# Substitutions across the helical face of an Imm-5-like domain

## The covered surface

The binder, a small helical protein, lies across a mostly helical face of the target, an Imm-5-like domain-containing protein from Bacteria, where greasy patches sit among positively charged side chains.

Target sequence: MAPPSPELGNSTQEQESLRAVALWAADCAEQALAIFESRHPTDTRPREAIEAGREFGRGKKRDKTLRVLSLAALKAGKDADTPSKYAAQAATLAASVAYTHTDLQTGLQGVRQARHLLGPAVYAALALETATKDDSHIAADVIQRAIETAPPEVSQLLKHMPPQPREKSRLSILFADLDSALRTDESPSE

Starting binder sequence: MKELIRRIRRSDDDEEVERLLKELRARLMKEKGYTPDEAMEFLFDEFFPSDVLEIIFKVLYGD

The predicted pose of the binder on its target:
């Protein structure tokens, strides 16, 4: 049997810690929203997903609407160009942060679960990088802002999950760099 | 169909998960008459909120 959680009442306490994470994730994903909306001005699905994630972050009860809007944002990217696909993925993940499973500590399942936390920033960085060919530093700027604005709950959660492997793909590099920086944040004044 | 879903949930191999998700999508369309959009919705709903969601992006955005 799985060991008991060290914090009894985990689902309630776990959701409260995810609220700060959800606000951060929504802010990260929002950086790419203008890319999507300039290309698809009548499609509000990514914006609605980001705002639903933000409403959860502000205290709204987690409900079926988050899942519905997360799926709608994913659908918005299906036939879109590459930067818009990345922006839609960031929005999808921002809404799904509320459902992050925070007790996975080992193996590939834990690595994958941590990517749901990190993904809004990473996919927003990719969206801006692919949309803005004249600025090769823009992904690094997005990642740096994510590091600087992360609430302490992000590093607290990541320390219970396996680290991101740093492999050759651009996606893997961005996940690994963000993860590594967030795990080493030990400043009490975040 | 239930066994395929269980294999997807238990797998620790991303390439296997991707292959099995494509197989599940194909079976939904062929055996249950799902449109591509209905299969997309099924996959998202069945595995939300799971650790394989990012792999689902590949299946749903690719062909």
């Amino acid at each position: 049997m799985a060991p008991p959680s060290p914090e009894l009442g985990n689902s309630t306490q776990e959701q409260e810690s995810l609220r700060a994470v959800a606000l951060w994730a929504a802010d990260c994903a929002e950086q790419a929203l203008a890319i999507f909306e300039s290309r698809h001005p009548t499609d509000t699905r990514p914006r609605e997903a980001i705002e639903a994630g933000r409403e959860f972050g502000r205290g709204k009860k987690r409900d079926k609407t988050l899942r519905v809007l997360s799926l709608a944002a994913l659908k918005a990217g299906k036939d879109a160009d590459t930067p818009s696909k990345y922006a839609a993925q960031a929005a999808t993940l921002a809404a799904s942060v509320a459902y992050t499973h925070t007790d996975l500590q080992t193996g590939l399942q834990g690595v994958r679960q941590a990517r749901h936390l990190l993904g809004p920033a990473v996919y927003a960085a990719l969206a801006l990088e692919t949309a803005t060919k004249d600025d090769s530093h823009i992904a690094a700027d997005v990642i740096q802002r994510a590091i600087e604005t992360a609430p302490p709950e992000v590093s607290q959660l990541l320390k219970h999950m396996p680290p991101q492997p740093r492999e050759k793909s651009r996606l893997s590099i961005l996940f690994a760099d963000l993860d590594s920086a967030l795990r080493t944040d030990e400043s009490p004044s975040e | 169909m239930k066994e395929l879903i269980r294999r997807i949930r238990r797998s620790d191999d991303d390439e296997e998960v991707e292959r099995l998700l494509k197989e599940l999508r194909a079976r939904l369309m062929k055996e249950k008459g799902y449109t591509p959009d209905e299969a997309m919705e099924f996959l998202f709903d069945e595995f939300f909120p799971s650790d394989v969601l990012e792999i689902i992006f590949k299946v749903l955005y690719g062909d």

Everything said here about binding, structures and outcomes alike, comes from computed structure predictions, not from measurement.

On the target, Leu71, Leu74, Thr92 and Leu93 form a greasy stretch, bordered by Lys75, Lys78 and Lys85. Arg67 and Tyr99 lie toward one edge; Gln109, Arg112, Arg115 and His116 form a more polar region, with Tyr123 and Phe175 nearby. In the starting model, the binder's third and fourth helices supply most of the greasy contacts, while its acidic residues face the target's arginines and lysines. This starting design is the first reference; each mutant is compared with the reference current at that point.

## The first helix and the polar edge

The first substitution is Arg9→Lys, in the binder's first helix. Arg9 touches the target only through a backbone hydrogen bond to Gln109. The swap is predicted to be harmless, leaving the score level with the reference, which stays in place. Lys9 makes only a marginal contact with Gln109. Both side chains are long and positively charged, and neither appears to contribute much here.

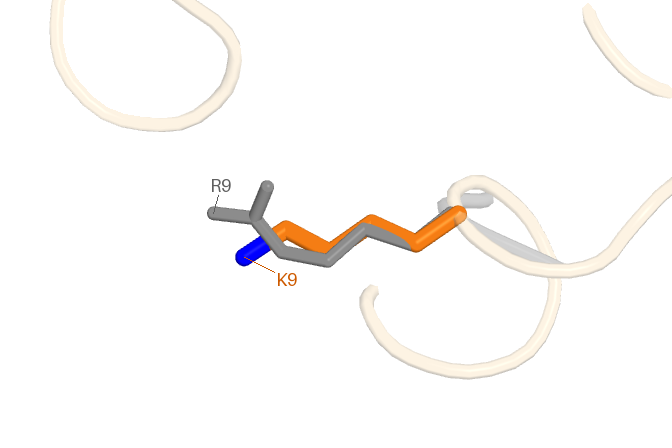
Close-up of Arg9→Lys, with the old side chain in gray and the new one in orange; target residues would be blue, but none is close enough to be drawn. In every panel, a dashed line is a polar contact in that particular model; only those that persist from model to model count as bonds in the text.

Ile55→Leu falls in the binder's last helix, where Ile55 rests against the target's Arg112. The predicted effect is neutral, and the reference does not change. Leu55 has only a faint contact with Arg112, so this exchange of similar greasy side chains probably concerns a minor part of the interface.

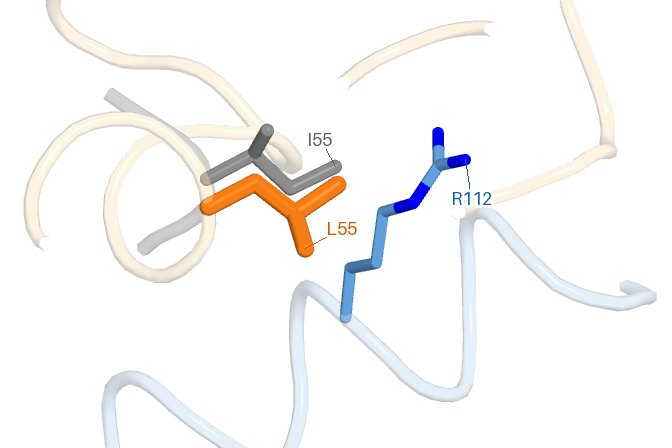
Close-up of Ile55→Leu beside target residue Arg112.

In the same helix, Glu54→Asp shortens an acidic side chain. Glu54 forms a salt bridge with Arg115, hydrogen-bonds to Tyr123, and lies against Tyr123 and Phe175. The mutant scores on a par with the reference and is not carried forward. Asp54 keeps the salt bridge but loses the other contacts, which suggests that the retained negative charge compensates for the shorter reach.

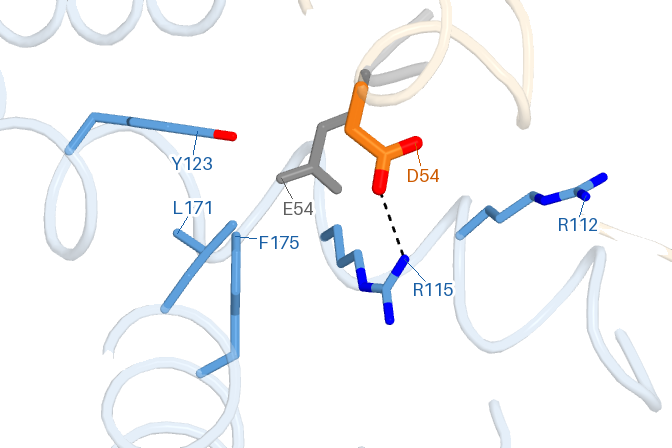
Close-up of Glu54→Asp near target residues Arg112, Arg115, Tyr123, Leu171 and Phe175.

## The acidic loop and the last helix

Asp13→Asn removes a charge from the loop between the binder's first two helices. Asp13 only grazes Leu108 and Arg112. No appreciable change is predicted, and the reference stands. Asn13 has no lasting contact with the target; a residue this peripheral probably has little influence either way.

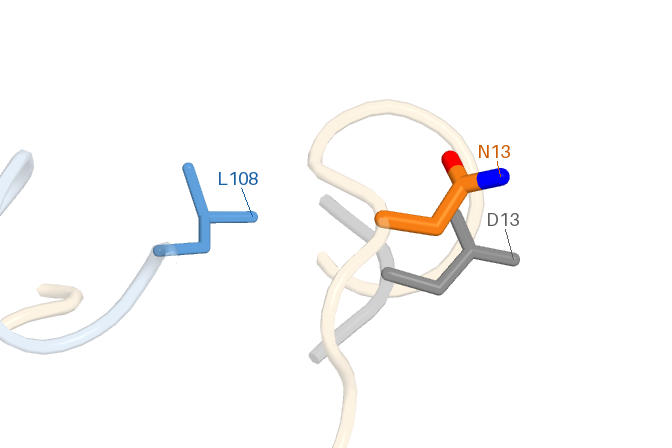
Close-up of Asp13→Asn near target residue Leu108.

Phe57→Asp changes a residue in the middle of the greasy stretch. Phe57 packs against Leu74, Gln89, Thr92, Leu93 and Tyr123. The modelled interface deteriorates, and the mutant is set aside. The prediction no longer places the binder with confidence, so new contacts cannot be read from it. A small, charged side chain is likely a poor replacement for an aromatic ring among these neighbours.

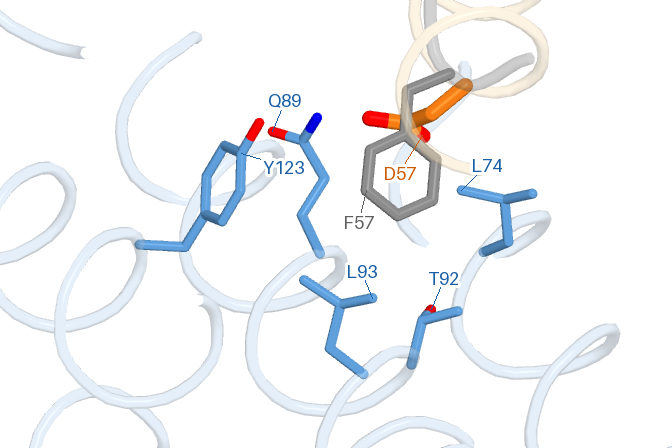
Close-up of Phe57→Asp, with the mutant laid onto the earlier design's pose, near target residues Leu74, Gln89, Thr92, Leu93 and Tyr123.

## Two aspartates facing Arg112

Asp14→Asn/Asp51→Asn neutralizes two acidic residues together, one at the second helix and one in the loop before the last helix. Both aspartates form salt bridges with Arg112, and Asp51 also packs on Gln109 and Arg112. The modelled interface improves, and the double mutant becomes the new reference. Asn14 now hydrogen-bonds to Arg112 and packs on Leu108. Asn51 hydrogen-bonds to both the side chain and the backbone of Gln109 and packs on Arg112 and Gln113. The binder's Ser11, through its backbone, and Asp12 also gain hydrogen bonds to Gln109. Neutral, polar asparagine may suit this mixed surface better than a second layer of charge, but the two substitutions are not separated, so neither can be credited alone.

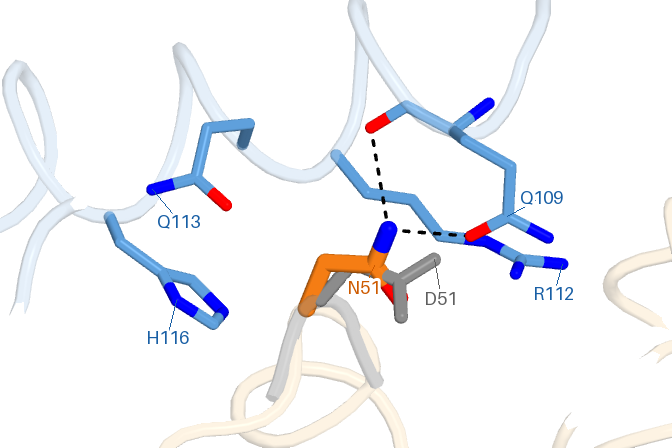
Close-up of Asp51→Asn near target residues Gln109, Arg112, Gln113 and His116.

## The third helix

Phe44→Met exchanges an aromatic side chain for a flexible greasy one. Phe44 packs on Ser70, Leu71 and Leu74. A large predicted loss follows, and the reference is kept. The model gives no trustworthy placement for the mutant. Methionine is still greasy, so the missing aromatic ring is a plausible cause.

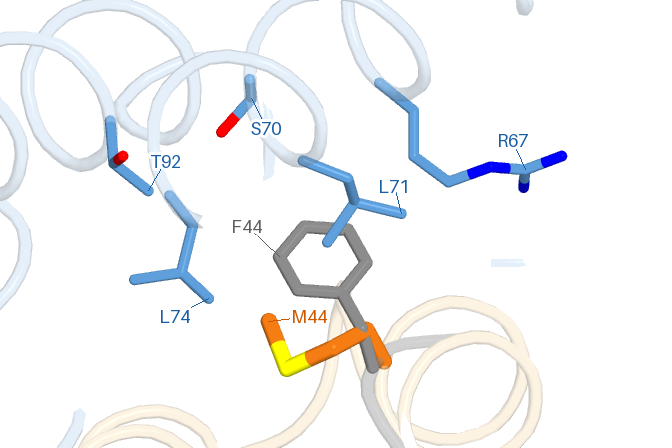
Close-up of Phe44→Met near target residues Arg67, Ser70, Leu71, Leu74 and Thr92.

## The last helix again

Glu54→Asp returns, now alongside Asn14 and Asn51. Glu54 still has its salt bridge to Arg115 and its contacts with Tyr123 and Phe175. Once more the score barely moves, and glutamate stays in the reference. Asp54 again keeps only the salt bridge. Small contacts appear elsewhere, including Leu53 against Leu93, without a predicted benefit. In both backgrounds, the acidic charge seems to matter more than the side chain's length.

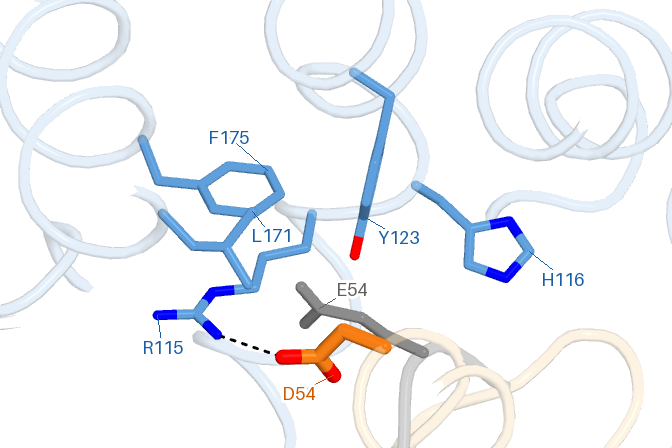
Close-up of Glu54→Asp in the newer background, near target residues Arg115, His116, Tyr123, Leu171 and Phe175.

Tyr61→Leu lies near the end of this helix. Tyr61 hydrogen-bonds to the backbone of Leu74 and packs on Leu74, Gly77, Lys78, Lys85 and Gln89. The substitution is predicted to be neutral, and tyrosine remains. Leu61 loses that hydrogen bond and the Gly77 contact, but keeps the other packing and gains a backbone hydrogen bond to Lys85. Greasy bulk is probably enough at this position.

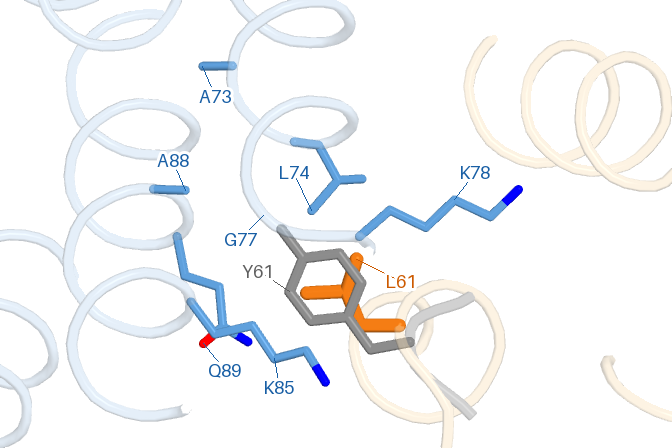
Close-up of Tyr61→Leu near target residues Ala73, Leu74, Gly77, Lys78, Lys85, Ala88 and Gln89.

Phe57→Tyr keeps the aromatic ring and adds a hydroxyl group. Phe57 has the same neighbours as before, from Leu74 to Tyr123. The mutant scores far below the reference and is dropped, again without a reliable placement. The added polar group may be unwelcome in greasy surroundings, though that alone does not explain why tyrosine does so badly.

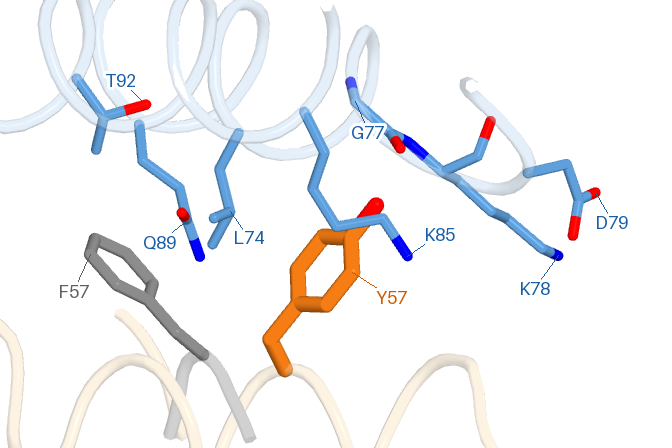
Close-up of Phe57→Tyr near target residues Leu74, Gly77, Lys78, Asp79, Lys85, Gln89 and Thr92.

## The loop beside Tyr99

Pro49→Leu alters the loop that leads into the last helix, where Pro49 packs on Tyr99. The substitution is predicted to be helpful, and Leu49 enters the reference. It still packs on Tyr99 and adds a backbone hydrogen bond to His101, while the binder's Phe44 now also reaches Thr92. Leucine likely preserves the greasy contact while allowing this extra bond.

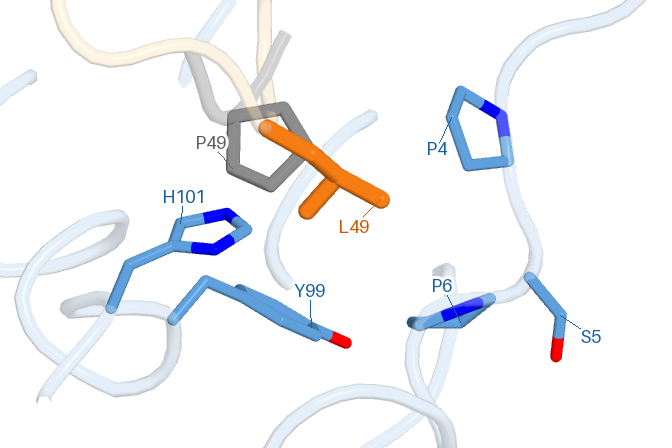
Close-up of Pro49→Leu near target residues Pro4, Ser5, Pro6, Tyr99 and His101.

Next door, Phe48→Arg puts a positive charge where Phe48 packs on Arg67, Ser96 and Tyr99. The predicted effect is strongly negative, so phenylalanine stays. No dependable binding arrangement emerges for Arg48. Repulsion from the target's Arg67, together with the lost aromatic packing, offers a likely explanation.

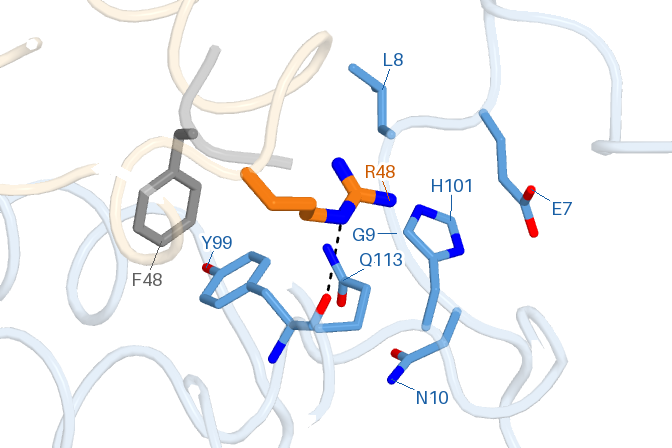
Close-up of Phe48→Arg near target residues Glu7, Leu8, Gly9, Asn10, Tyr99, His101 and Gln113.

## The greasy stretch around Leu74

Leu60→Phe enlarges a side chain late in the last helix; Leu60 is only marginally in contact with Leu74 and Lys78. The result is a predicted gain, and Phe60 is carried forward. It packs on Leu74, Lys75 and Lys78 and makes a backbone hydrogen bond to Lys78. The larger aromatic side chain probably covers more of the surface.

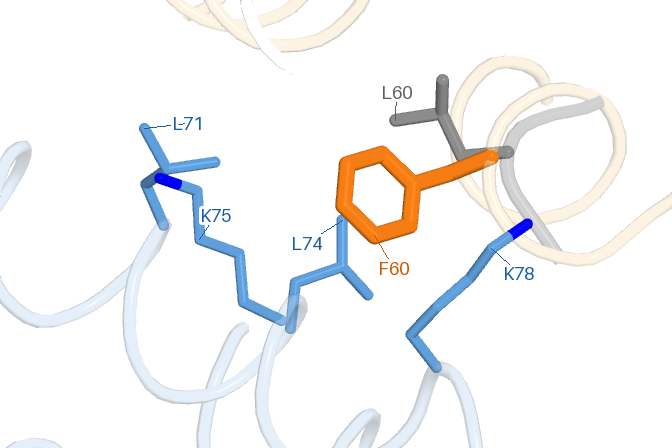
Close-up of Leu60→Phe near target residues Leu71, Leu74, Lys75 and Lys78.

Phe44→Pro revisits the third helix, where Phe44 now packs on Arg67, Ser70, Leu71, Leu74 and Thr92. The modelled interface deteriorates severely, and the reference is unchanged. The mutant's position on the target cannot be predicted with confidence. Like methionine, proline lacks the aromatic ring; it also tends to disrupt helices.

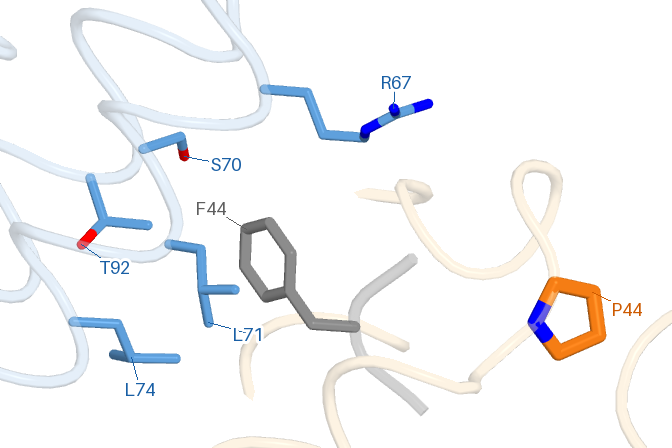
Close-up of Phe44→Pro, with the mutant laid onto the earlier design's pose, near target residues Arg67, Ser70, Leu71, Leu74 and Thr92.

Leu53→Asn/Phe57→Arg replaces two greasy residues with polar ones. Leu53 packs on His116, and Phe57 fills its usual place among Leu74, Gln89, Thr92, Leu93 and Tyr123. The pair is predicted to be very harmful and is rejected. Asn53 and Arg57 each pack on Leu74 and hydrogen-bond to Gln89, but the Phe57 contacts with Thr92, Leu93 and Tyr123 are gone. The new polar bonds apparently do not repay the lost greasy packing; how much each substitution contributes is unknown.

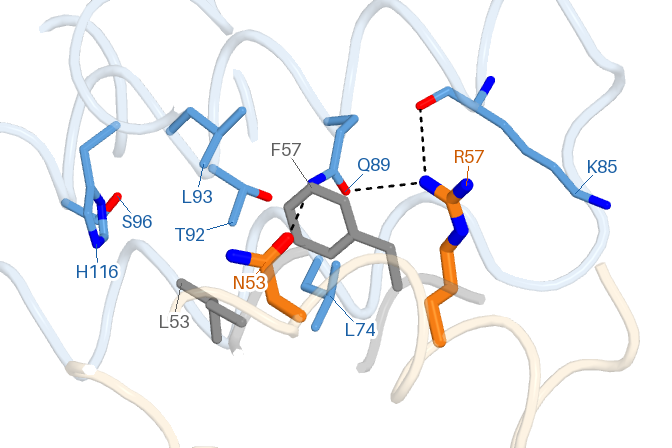
Close-up of Leu53→Asn/Phe57→Arg near target residues Leu74, Lys85, Gln89, Thr92, Leu93, Ser96 and His116.

## The loop over Arg112

Val52→Ile adds a little greasy bulk where Val52 packs on Arg112. The mutant scores above the reference and replaces it. Ile52 still packs on Arg112, while a few neighbouring contacts disappear, among them Asn14 with Leu108 and Ile55 with Arg112. The listed contacts therefore do not explain the gain.

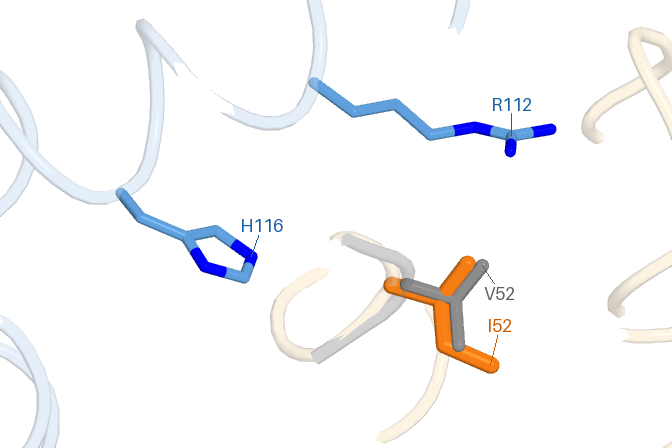
Close-up of Val52→Ile near target residues Arg112 and His116.

Asn51→Arg tests the adjacent position. Asn51 hydrogen-bonds to Gln109, Arg112 and, through its backbone, His116, and packs on Gln109, Arg112 and Gln113. A heavy predicted loss results, and asparagine is retained. The model finds no credible placement for Arg51. A large, positive side chain facing the target's Arg112 is likely to be both crowded and repelled.

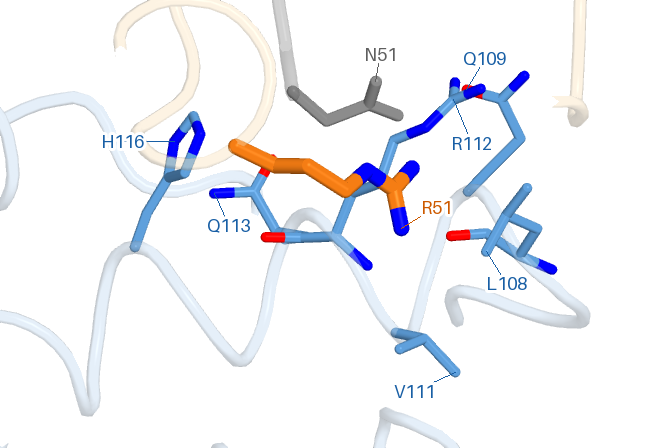
Close-up of Asn51→Arg, with the mutant laid onto the earlier design's pose, near target residues Leu108, Gln109, Val111, Arg112, Gln113 and His116.

## The resulting design

The overall best is the reference carrying Asp14→Asn/Asp51→Asn, Pro49→Leu, Leu60→Phe and Val52→Ile. It scores far above the starting design, and its predicted interface is confident.

Final binder sequence: MKELIRRIRRSDDNEEVERLLKELRARLMKEKGYTPDEAMEFLFDEFFLSNILEIIFKVFYGD

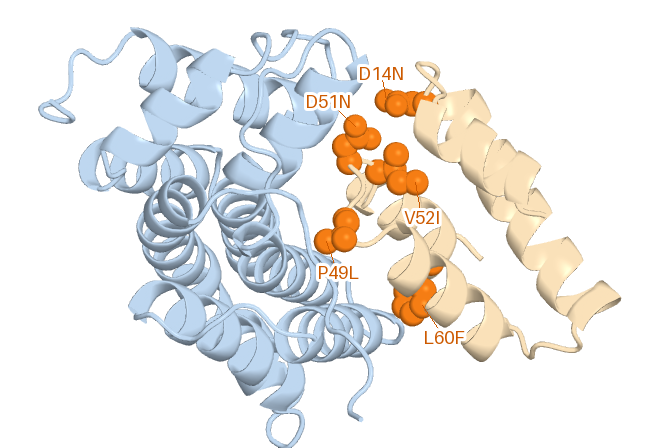
The whole final complex, with the target in pale blue, the binder in pale orange, and the side chains that differ from the start shown as orange spheres.

## What this target wants from a binder

The predictions favor a greasy, aromatic core. Binder positions 44 and 57 call for phenylalanine: every replacement tried there is predicted to be harmful, even methionine at 44 and tyrosine at 57, although arginine at 57 was tried only together with a change at 53. Position 48 also favors phenylalanine over arginine, beside the target's Arg67 and Tyr99. Position 60 benefits from phenylalanine's size against Leu74, Lys75 and Lys78, while position 61 accepts either tyrosine or leucine.

Around Arg112, the predictions favor neutral, polar side chains over more charge. Asparagine at 51 is much preferred to arginine; its advantage over aspartate, like that of asparagine at 14, is seen only with both changes together. Greasy residues suit the adjoining loop, with leucine at 49 and isoleucine at 52.

Acidic side chains still have a place opposite the target's basic residues. Either glutamate or aspartate serves at 54, facing Arg115. Glu41 and Asp45 form modelled salt bridges with Lys75 and Arg67, but neither was varied, so their importance remains untested. Positions 9, 13 and 55 tolerate the conservative changes tried.

What to avoid is polar or charged groups in place of the core aromatics, and added positive charge near Arg67 or Arg112.